Mutating a Minibinder Against Methionine Synthase, One Candidate at a Time

The target is methionine synthase, possibly just one domain of it.

Target sequence: MPAEIINEISEFLQKGRAKNVKKLVEEALEQGLDPKEILNDGLLAGMMIVGGKFKRNEVFVPEVLVAARAMSAGISILEPKLVEVGNEPIGKAVVGTVKGDLHDIGKNLVVMMLKGAGFEIYDLGTDVDADTFIAKAEEVGADVIGMSALLTTTMPNMKDVIDELNEKGLREKYIVMVGGAPVNDTFAQQIGADYYTADAPSAAEVAKEAVLKRKSA

Starting binder sequence: DEEEFSPEEEKFIDILLDEFLKPIKKKGGKMTKKELREEFYEILSPIKNPSLKAIIVFLILMIIFLR

A model of the two together, with the target as the first chain:
Amino acid sequence: MPAEIINEISEFLQKGRAKNVKKLVEEALEQGLDPKEILNDGLLAGMMIVGGKFKRNEVFVPEVLVAARAMSAGISILEPKLVEVGNEPIGKAVVGTVKGDLHDIGKNLVVMMLKGAGFEIYDLGTDVDADTFIAKAEEVGADVIGMSALLTTTMPNMKDVIDELNEKGLREKYIVMVGGAPVNDTFAQQIGADYYTADAPSAAEVAKEAVLKRKSA
Amino acid sequence: DEEEFSPEEEKFIDILLDEFLKPIKKKGGKMTKKELREEFYEILSPIKNPSLKAIIVFLILMIIFLR
């Protein structure tokens, strides 16, 4: 069970009480609580409760923003403790939105989350063809190729990248991940991708686990 | 006067503004685009680590999009 102060952090975060959240996070650190526990079980847990209320129309955008501000205030106190772990990247990833697709909101989120997970990121932007994905991946020695699509008409261009990797004998060299609103697990399997993820945190978590598993094998 | 955000981060903020305004207007909300921009700058400005900024941005977008 989480410590009572962790529950208080969550409760004050849900009320948007940024100053109280900062004080409680400082007190929790002084008590010797694990910074990751404070983050996950206090701050992020509280934000997810606000998210559930928003989904149920119990709170609205202003309440979400005030809670997010309180969360950010708490995270700023934890930040030195959270980032003191190693500086070596866990892997390299090339990320882009496939040819014919100009949407970059999901790609930019994935880029930020992968950087947070410890990846060195090579962001190719939007409208990226297969040759460009592969050339950059080979140039930098990438571990992961991440592709995004937001249009059903551009989704087949993800297959073009995988087909070219296979044609060149490079497929086994890379972890291939696909995402985007129209993409699903069935499509990912059909084109031969390694992983489908519905969102950026899942993408970062899956990519990290996959890279670490390959290096430890 | 703070230039803490990269051009890429400013682009994210612009996207968030557009997506957040939709539910505000649908619910009859009173927040202007300028006020919303200030809120995102306030939310992200205390964080120096890009990875933690990304987590915050992601959670906000997940809440909006999973609605």
């Amino acid at each position: 069970m989480p410590a009572e102060i962790i529950n208080e952090i969550s409760e004050f975060l849900q009320k948007g009480r940024a100053k109280n959240v900062k004080k409680l996070v400082e007190e929790a650190l002084e008590q010797g609580l694990d910074p990751k526990e404070i983050l996950n079980d206090g701050l992020l847990a509280g934000m997810m409760i606000v998210g559930g209320k928003f989904k149920r129309n119990e709170v609205f955008v202003p309440e979400v923003l005030v809670a997010a501000r309180a969360m950010s205030a708490g995270i700023s106190i934890l930040e030195p403790k959270l980032v003191e772990v190693g500086n070596e990247p866990i892997g390299k990833a090339v990320v882009g939105t496939v040819k014919g697709d100009l949407h970059d909101i999901g790609k930019n989120l994935v880029v930020m989350m992968l950087k947070g997970a410890g990846f060195e990121i090579y962001d190719l932007g939007t409208d990226v063809d297969a040759d460009t994905f592969i050339a950059k991946a080979e140039e930098v020695g990438a571990d992961v190729i991440g592709m995004s699509a937001l249009l059903t008409t551009t989704m087949p261009n993800m297959k073009d990248v995988i087909d070219e990797l296979n044609e060149k004998g490079l497929r086994e060299k890379y972890i291939v991940m696909v995402g985007g609103a129209p993409v699903n697990d069935t499509f990912a399997q059909q084109i031969g991708a390694d992983y489908y993820t519905a969102d950026a945190p899942s993408a970062a978590e899956v990519a990290k686990e996959a890279v670490l598993k390959r290096k430890s094998a | 006067d703070e230039e803490e955000f990269s051009p890429e981060e400013e682009k994210f903020i612009d996207i968030l503004l557009d997506e957040f305004l939709k539910p505000i207007k649908k619910k009859g909300g009173k927040m202007t685009k300028k006020e919303l921009r200030e809120e995102f700058y306030e939310i992200l400005s205390p964080i120096k680590n890009p990875s933690l900024k990304a987590i915050i941005v992601f959670l906000i977008l997940m809440i909006i999009f999973l609605r």

Every structure and every binding outcome described here was computed from modelled complexes of the two proteins, and none was measured.

The first candidate was built on the starting binder, which served as the template, meaning the best design so far. It carried four mutations: lysine 48 to phenylalanine, serine 51 to alanine, lysine 53 to tyrosine and alanine 54 to valine. Lys48, in a loop, held the target's Glu79 through a backbone hydrogen bond. In the third helix, Ser51 and Lys53 had no lasting contact, and Ala54 only grazed the target's Met112. The four-mutation variant was predicted to leave this binder far less able to bind the target, so the template stayed. The model found no trustworthy placement for the complex, so there were no new contacts to read. Two large aromatic rings replacing charged side chains may have been part of the trouble, but the mutations came together and none can be singled out.

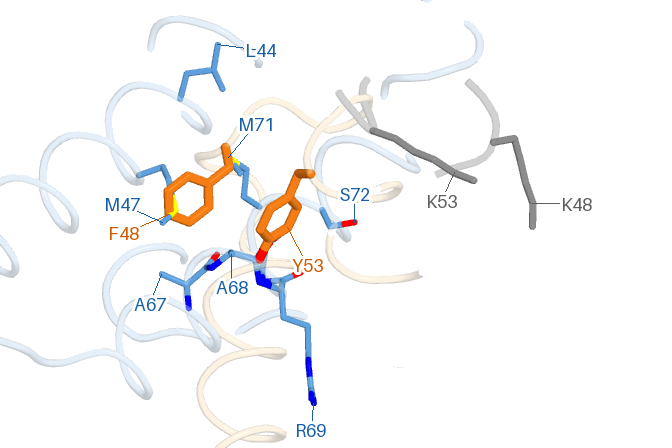
Lysine 53 to tyrosine and lysine 48 to phenylalanine, laid onto the earlier design's pose, with old side chains gray, new ones orange and target residues, including Arg69, Met71 and Ser72, blue. Only one of the repeated predictions is pictured each time, with dashes for its possible hydrogen bonds; the discussion ignores those that don't recur across predictions.

The next candidate changed three loop residues and one near the chain's end: isoleucine 24 to aspartate, lysine 27 to asparagine, isoleucine 47 to leucine and arginine 67 to lysine. Ile24 packed on the target's Val61, Lys27 hydrogen-bonded to Asn57 and lay against Phe60, Ile47 packed on Ile75 and Ser76, and Arg67 rested on Phe54. This variant: no gain, no loss, by prediction, and the template was kept. Asp24 touched nothing steadily, Asn27 only brushed Val61, and Lys67 only brushed Lys55. Leu47 kept both of its predecessor's contacts, as expected of an oily side chain of equal size. The binder's Lys26 also picked up contacts with Phe54 and Asn57, which may have offset the losses.

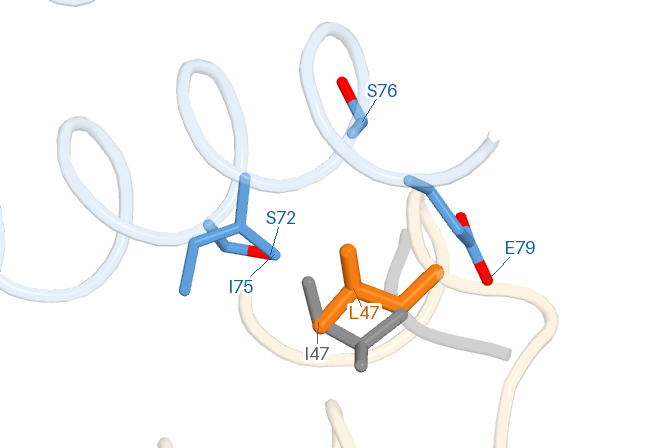
Isoleucine 47 to leucine, beside the target's Ser72, Ile75, Ser76 and Glu79.

A single mutation followed, asparagine 49 to isoleucine. Asn49 sat in the loop before the third helix, where its backbone hydrogen-bonded to the target's Glu79 and its side chain packed against the same residue. Where isoleucine was put in, this binder's predicted affinity slipped a long way, and the template did not change. No dependable pose emerged. With only one mutation made, the loss belongs to it. The likely reason is polarity: an oily side chain is a poor partner for a charged glutamate.

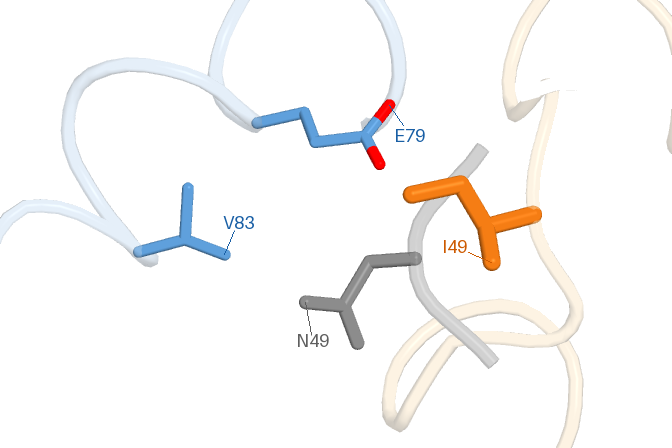
Asparagine 49 to isoleucine, laid onto the earlier design's pose, near the target's Glu79 and Val83.

Next came phenylalanine 12 to leucine, asparagine 49 to tyrosine, lysine 53 to isoleucine and isoleucine 60 to methionine. Phe12, in the first helix, packed on the target's Asn108 and Met112. Asn49 held Glu79 as before, Lys53 had no steady partner, and Ile60 lightly touched Ala68. This entry, binder against the target, was predicted to be a large regression from the template, which was retained. The modelled complex was again too uncertain to give contacts. Residue 49 had now lost its asparagine in two failed candidates, but here three other mutations share the blame.

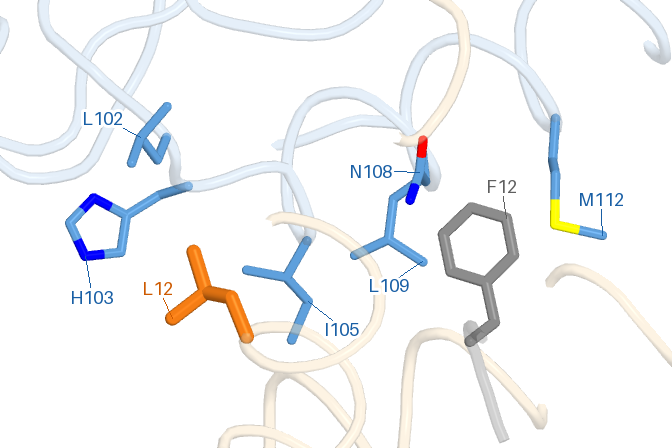
Phenylalanine 12 to leucine, laid onto the earlier design's pose, with the target's Ile105, Asn108, Leu109 and Met112 among the residues drawn.

Another four-part candidate combined lysine 11 to histidine, isoleucine 24 to tryptophan, isoleucine 43 to tyrosine and alanine 54 to phenylalanine. Lys11, in the first helix, formed a salt bridge with the target's Asp104. Ile24 packed on Val61. Ile43, in the second helix, packed on Ala68 and Arg69 while its backbone hydrogen-bonded to Ser72. Ala54 barely met Met112. If these mutations had to be summed up in a word, the prediction would be worse, and by a wide margin. The template held. No reliable pose was available to show why. Three of the four brought in bulky rings, which may not have fitted, though that is only an inference.

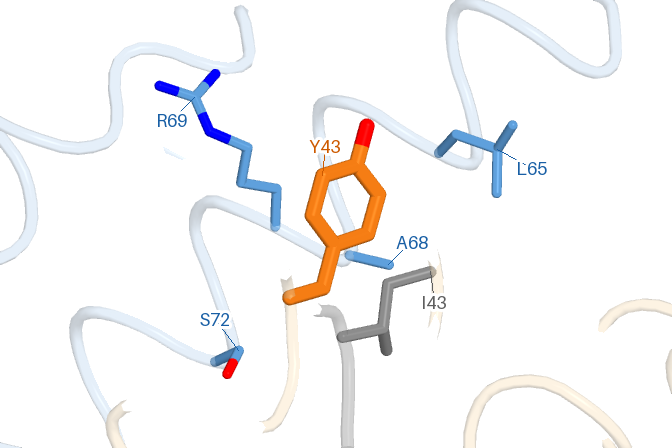
Isoleucine 43 to tyrosine, near the target's Leu65, Ala68, Arg69 and Ser72.

The following candidate tested residue 43 alone, isoleucine to glutamate. The old side chain lay on the target's Ala68 and Arg69, with the backbone bond to Ser72 alongside. The glutamate 43 variant was expected to leave this binder far less able to bind the target, and the template remained. No confident arrangement was modelled. Glutamate could in principle have attracted Arg69, yet that did not rescue the design. Putting a charge where an oily side chain had met Ala68 is the likeliest cost.

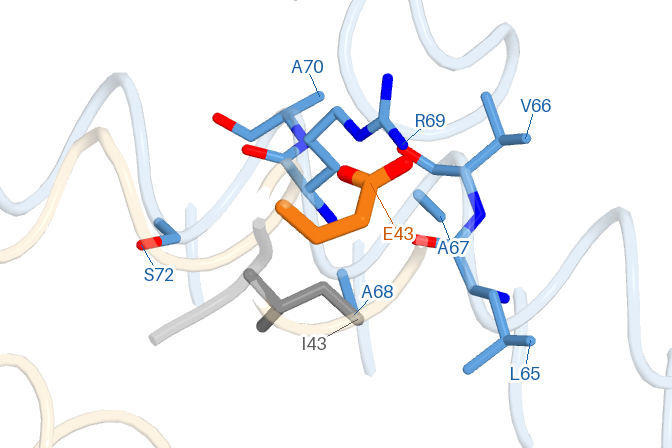
Isoleucine 43 to glutamate, laid onto the earlier design's pose, with the target's Leu65, Ala68, Arg69 and Ser72 among the residues drawn.

Glutamate 4 to aspartate was the only mutation in the next candidate. Glu4 sat in the loop at the start of the chain, with no steady contact on the target. The aspartate 4 variant: predicted as no gain, no loss, and not carried forward. Asp4 touched nothing steadily either. It kept the negative charge on a slightly shorter side chain, far from anything that would notice. Elsewhere, the binder's Leu61 lost its contact with Leu109, apparently without consequence.

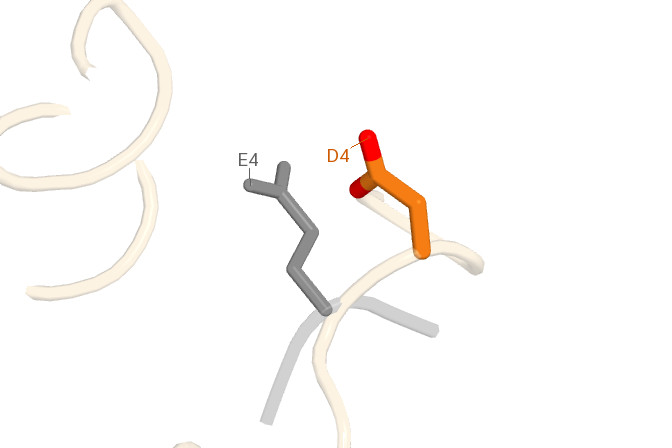
Glutamate 4 to aspartate, with no target residue close enough to be drawn.

Then came phenylalanine 12 to valine, leucine 36 to isoleucine, glutamate 42 to tyrosine and valine 57 to methionine. Phe12 packed on the target's Asn108 and Met112. In the second helix, Leu36 packed on Leu65 and Glu42 on Arg69. Val57, in the third helix, had no lasting contact. Where these four were made, this binder's predicted affinity slipped, so the template stood. The pose could not be trusted. Valine is much smaller than phenylalanine, and tyrosine gives up the negative charge facing Arg69. Either could have hurt, but the candidate cannot separate them.

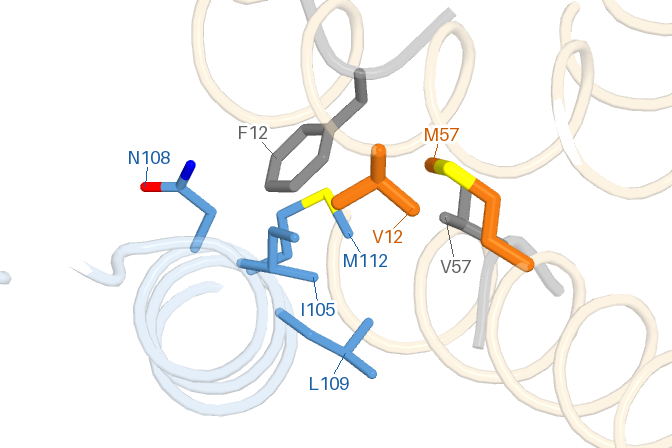
Phenylalanine 12 to valine and valine 57 to methionine, near the target's Ile105, Asn108, Leu109 and Met112.

Methionine 62 to glutamine was tried by itself. Met62 sat in the third helix without a steady contact on the target. This entry, binder against the target, was predicted to be an improvement on the template, and it became the new one. Gln62 made only light contact with the target's Met48, while the binder's Phe20 let go of Leu65. These contacts do not explain the gain. A polar side chain may simply suit a position that is not buried against the target.

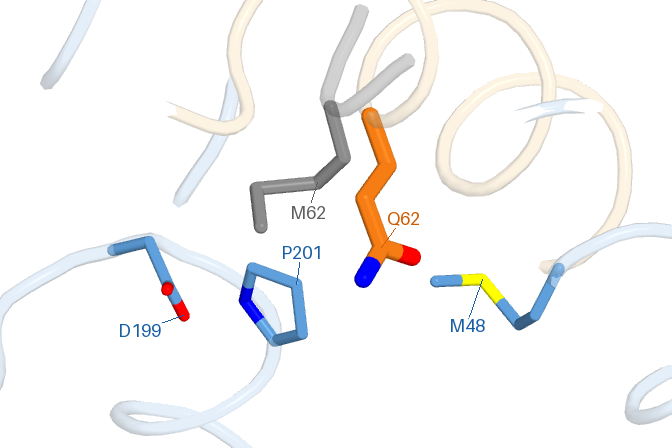
Methionine 62 to glutamine, near the target's Met48, Asp199 and Pro201.

On that template, the next candidate paired lysine 25 to arginine with leucine 59 to tyrosine. Lys25 was a loop residue with no steady contact. Leu59, in the third helix, packed on the target's Leu44 and Met71. To sum up the pair in a word, the prediction was better, and both mutations were carried forward. Arg25 still touched nothing steadily. Tyr59 kept Leu44 and traded Met71 for Met48. A larger aromatic side chain among oily residues is a plausible source of the gain, though the pair was never split.

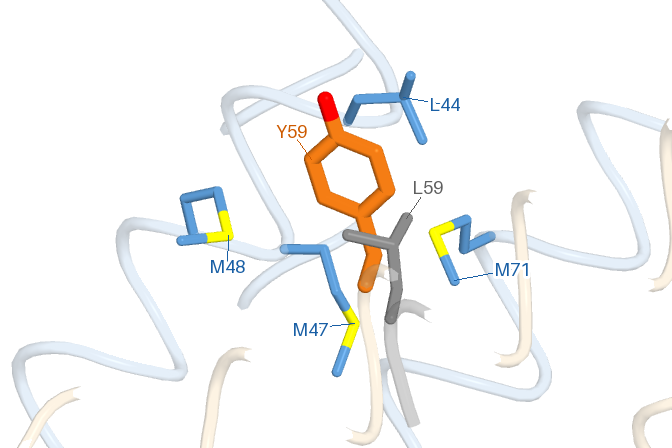
Leucine 59 to tyrosine, among the target's Leu44, Met47, Met48 and Met71.

Four mutations came next: isoleucine 24 to glycine, isoleucine 43 to valine, isoleucine 47 to methionine and glutamine 62 to leucine. Ile24 packed on the target's Val61, Ile43 on Ala68 and Arg69 with its backbone bonded to Ser72, Ile47 on Ile75 and Ser76, and Gln62 on Met48. This variant was thought to leave the binder far less able to bind the target, and the template was untouched. Gly24 lost Val61, but Val43 and Leu62 kept their contacts and Met47 added Glu79. Phe20 lost Val64 and Pro23 lost Phe54. Contacts this well preserved do not account for so large a drop.

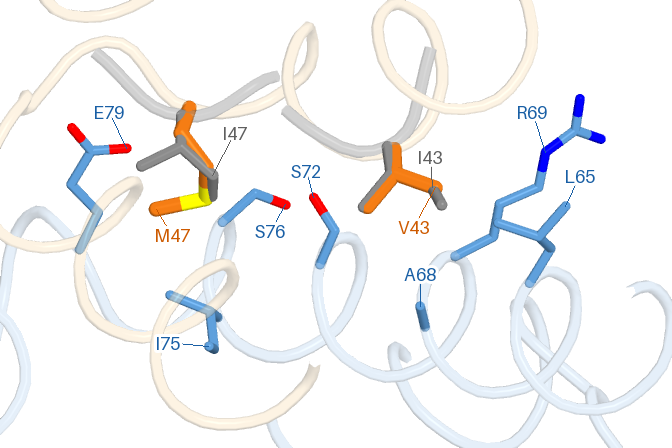
Isoleucine 43 to valine and isoleucine 47 to methionine, with the target's Ala68, Arg69, Ile75, Ser76 and Glu79 among the residues drawn.

Isoleucine 63 to valine and phenylalanine 65 to glutamate followed, both in the third helix. Ile63 packed on the target's Met47, Gly51, Phe54 and Val64, and Phe65 on Pro201. The double variant: no gain, no loss, in the prediction, so the template carried on. The shorter Val63 missed only Phe54. Glu65 left Pro201 and formed a salt bridge with Lys55, a natural match of opposite charges. That may have balanced small losses elsewhere, including Ile55's contact with Leu44.

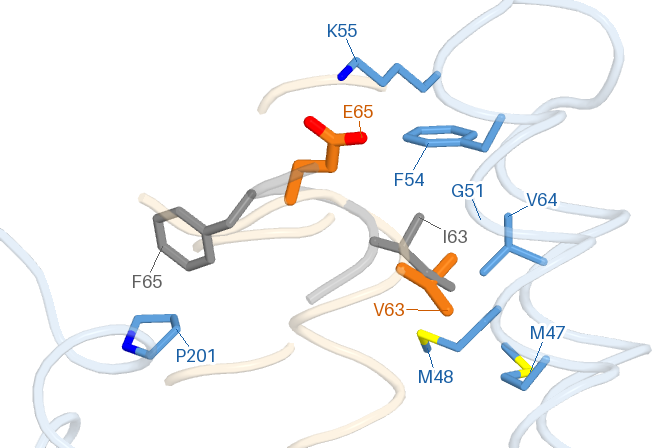
Isoleucine 63 to valine and phenylalanine 65 to glutamate, with the target's Met47, Phe54, Lys55 and Pro201 among the residues drawn.

The next set was lysine 27 to arginine, isoleucine 47 to valine, alanine 54 to tyrosine and isoleucine 55 to methionine. Lys27 hydrogen-bonded to the target's Asn57 and packed on Phe60, Ile47 packed on Ile75 and Ser76, Ala54 on Lys115, and Ile55 on Leu44 and Gly116. Where these were made, this binder's predicted affinity was preserved, and the template was not replaced. Arg27 kept the bond to Asn57 and added Phe54, as a side chain of the same charge could. Val47 kept both contacts, Tyr54 added Met112, and Met55 moved to Leu39.

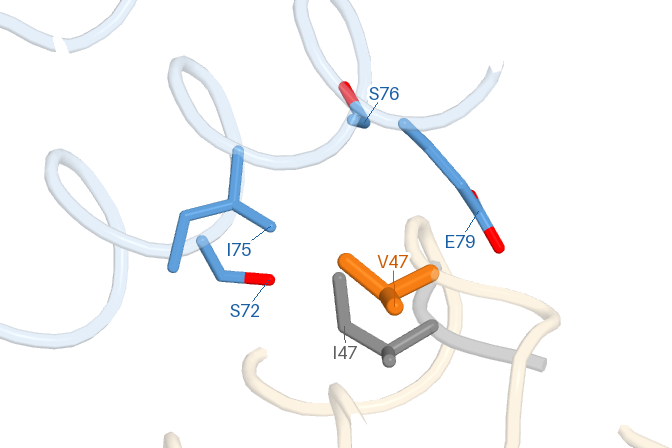
Isoleucine 47 to valine, near the target's Ser72, Ile75, Ser76 and Glu79.

Another candidate joined isoleucine 24 to aspartate, isoleucine 47 to valine, serine 51 to arginine and arginine 67 to glutamine. Ile24 packed on the target's Val61, Ile47 on Ile75 and Ser76, Ser51 had no steady contact, and the backbone of Arg67 hydrogen-bonded to Lys55. This entry, binder against the target, was predicted to be an improvement on the template, and all four mutations were kept. Asp24 lost Val61, Val47 added Ser72, Arg51 lightly touched Asn87, Pro89 and Gly118, and Gln67 brushed Phe54. Lys27 gained a backbone-to-backbone bond with Val61, and Tyr59 reached Met47. Those gains may have outweighed the losses, but no single mutation can claim the credit.

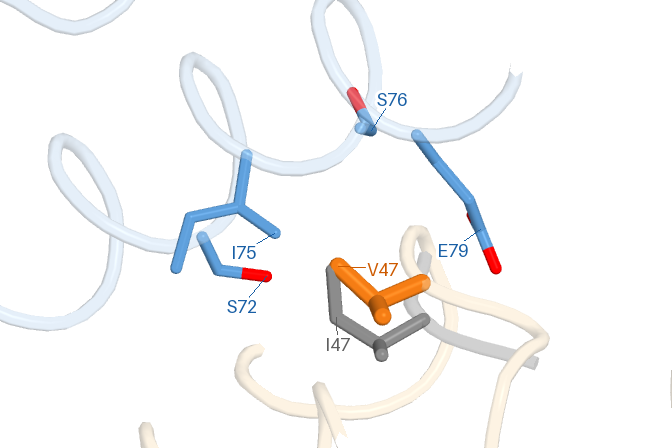
Isoleucine 47 to valine, near the target's Ser72, Ile75, Ser76 and Glu79.

The new template then received leucine 36 to phenylalanine, isoleucine 43 to tyrosine, leucine 52 to lysine and isoleucine 56 to leucine. Leu36 lightly touched the target's Leu65. Ile43 packed on Leu65, Ala68 and Arg69, with its backbone bond to Ser72. In the third helix, Leu52 packed on Ile75, Glu79 and Leu82, and Ile56 on Met71, Ser72 and Ile75. Summed up in a word, the prediction was worse, by a large margin, and the template survived. No usable pose resulted. Lysine placed a charge beside oily Ile75 and Leu82, one likely cost among four changes.

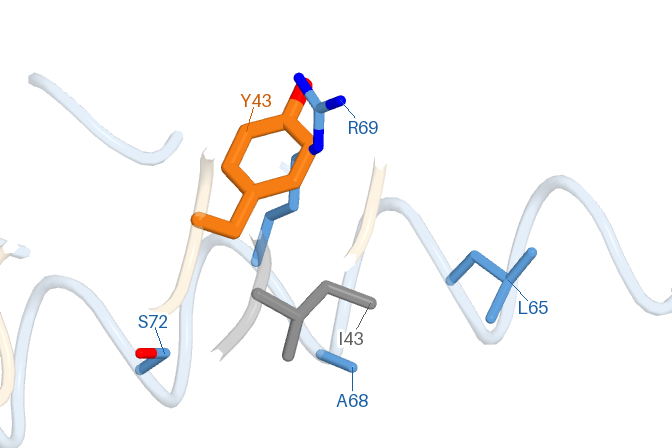
Isoleucine 43 to tyrosine, laid onto the earlier design's pose, near the target's Leu65, Ala68, Arg69 and Ser72.

Leucine 52 to phenylalanine was then paired with isoleucine 64 to valine. Leu52 packed on the target's Ile75, Glu79 and Leu82, while Ile64 lightly touched Phe54 and Val61. The pair was thought to leave this binder less able to bind the target, and the template stayed. Phe52 kept all three contacts, and Val64 kept only Phe54. Around them, Lys27 lost its backbone bond with Val61, Ile55 lost Leu44 and Tyr59 lost Met71. The larger ring may have disturbed its surroundings, though the pair was not separated.

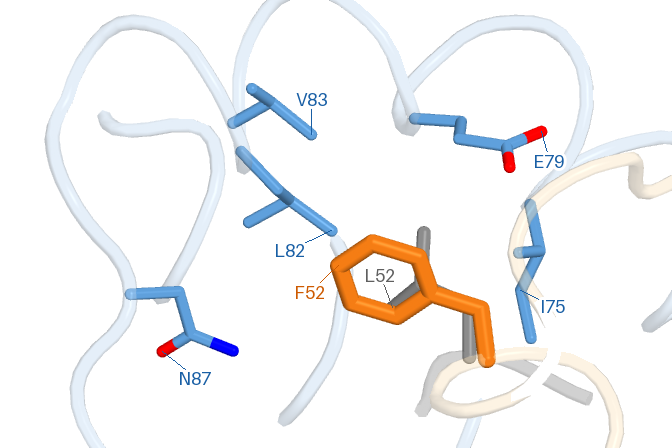
Leucine 52 to phenylalanine, with the target's Ile75, Glu79 and Leu82 among the residues drawn.

Leucine 61 to methionine and isoleucine 63 to alanine made up the next candidate. Leu61 packed on the target's Met113, and Ile63 on Met47, Gly51, Phe54 and Val64. This variant: a drop, predicted to bind the target worse, and the template was kept. Met61 moved to Met112. Ala63 held Met47 and met Met48 but lost the other three, as a much smaller side chain might. The whole pose shifted, and Lys27's bond with Val61 went too.

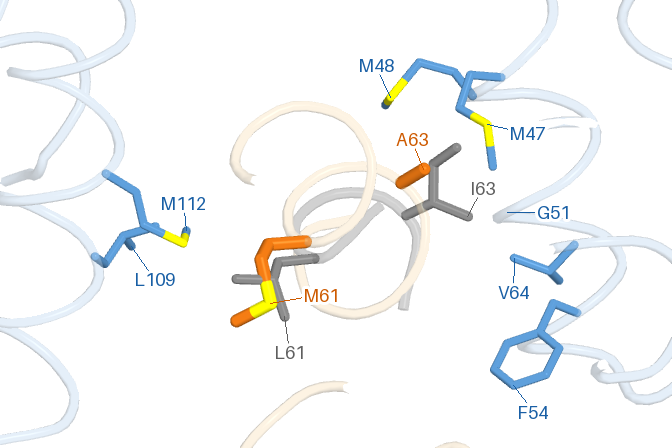
Isoleucine 63 to alanine and leucine 61 to methionine, with the target's Met47, Phe54, Val64 and Met112 among the residues drawn.

The last candidate combined proline 46 to methionine with leucine 52 to glutamate. Pro46, in the loop, lightly touched the target's Ser72, Ser76 and Glu79, and Leu52 packed on Ile75, Glu79 and Leu82. Where both were made, this binder's predicted affinity slipped, so the template stood. Met46 packed on Arg69, Ser72 and Ala73. Glu52 kept its neighbours but set a negative charge close to Glu79, and that repulsion is the probable cost.

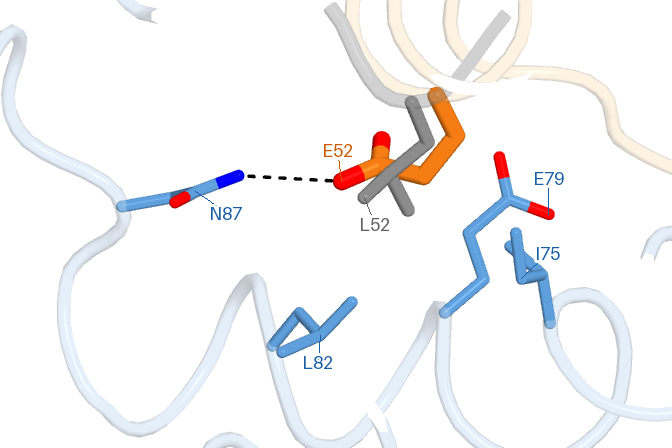
Leucine 52 to glutamate, near the target's Ile75, Glu79, Leu82 and Asn87.

The overall best was therefore the template carrying aspartate 24, arginine 25, valine 47, arginine 51, tyrosine 59, glutamine 62 and glutamine 67. It was predicted to bind far better than the starting binder.

Final binder sequence: DEEEFSPEEEKFIDILLDEFLKPDRKKGGKMTKKELREEFYEILSPVKNPRLKAIIVFYILQIIFLQ

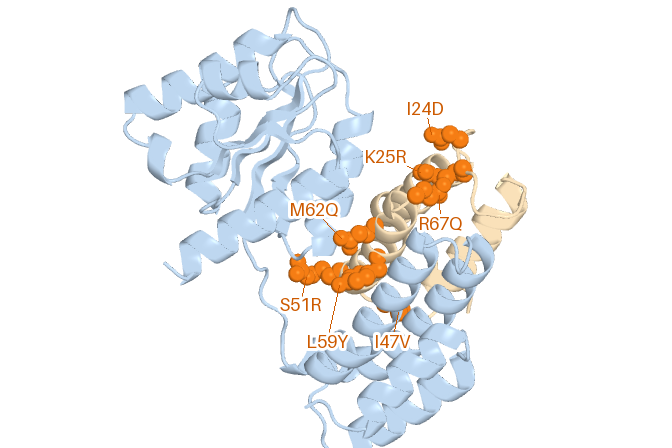
The whole final complex, with the target pale blue, the binder pale orange and the side chains that differ from the start shown as orange spheres.

What the predictions favored for this target was an oily third helix on the binder, facing the target's Leu44, Met47, Met48, Met71 and Ile75. Position 59 did well with tyrosine, in a pair. Position 63 seemed to need a branched oily side chain: valine was tolerated in a pair, while alanine appeared in a weaker one. Position 52 favored leucine, since lysine, phenylalanine and glutamate all came in losing candidates, though never alone. Position 43 favored isoleucine. Glutamate there failed by itself, and tyrosine and valine failed only in company. Phenylalanine at 12 also looked worth keeping, on similarly mixed evidence.

Asparagine at 49, beside the target's Glu79, was the clearest polar requirement, since isoleucine alone undid the prediction. Position 47 accepted isoleucine, leucine or valine. Glu39 and Glu42 faced the target's Arg69 in the final model, which suits their charge, but Glu39 was never tested and Glu42 only within a group.

Other places were more forgiving. Glutamine at 62 helped on its own, and positions 4, 27, 65 and 67 took changes without predicted harm. Aspartate at 24 was tolerated too, whereas tryptophan and glycine there came in failing groups. The predictions advised against charge at position 43, an oily side chain at 49 and, less certainly, a negative charge at 52 near Glu79.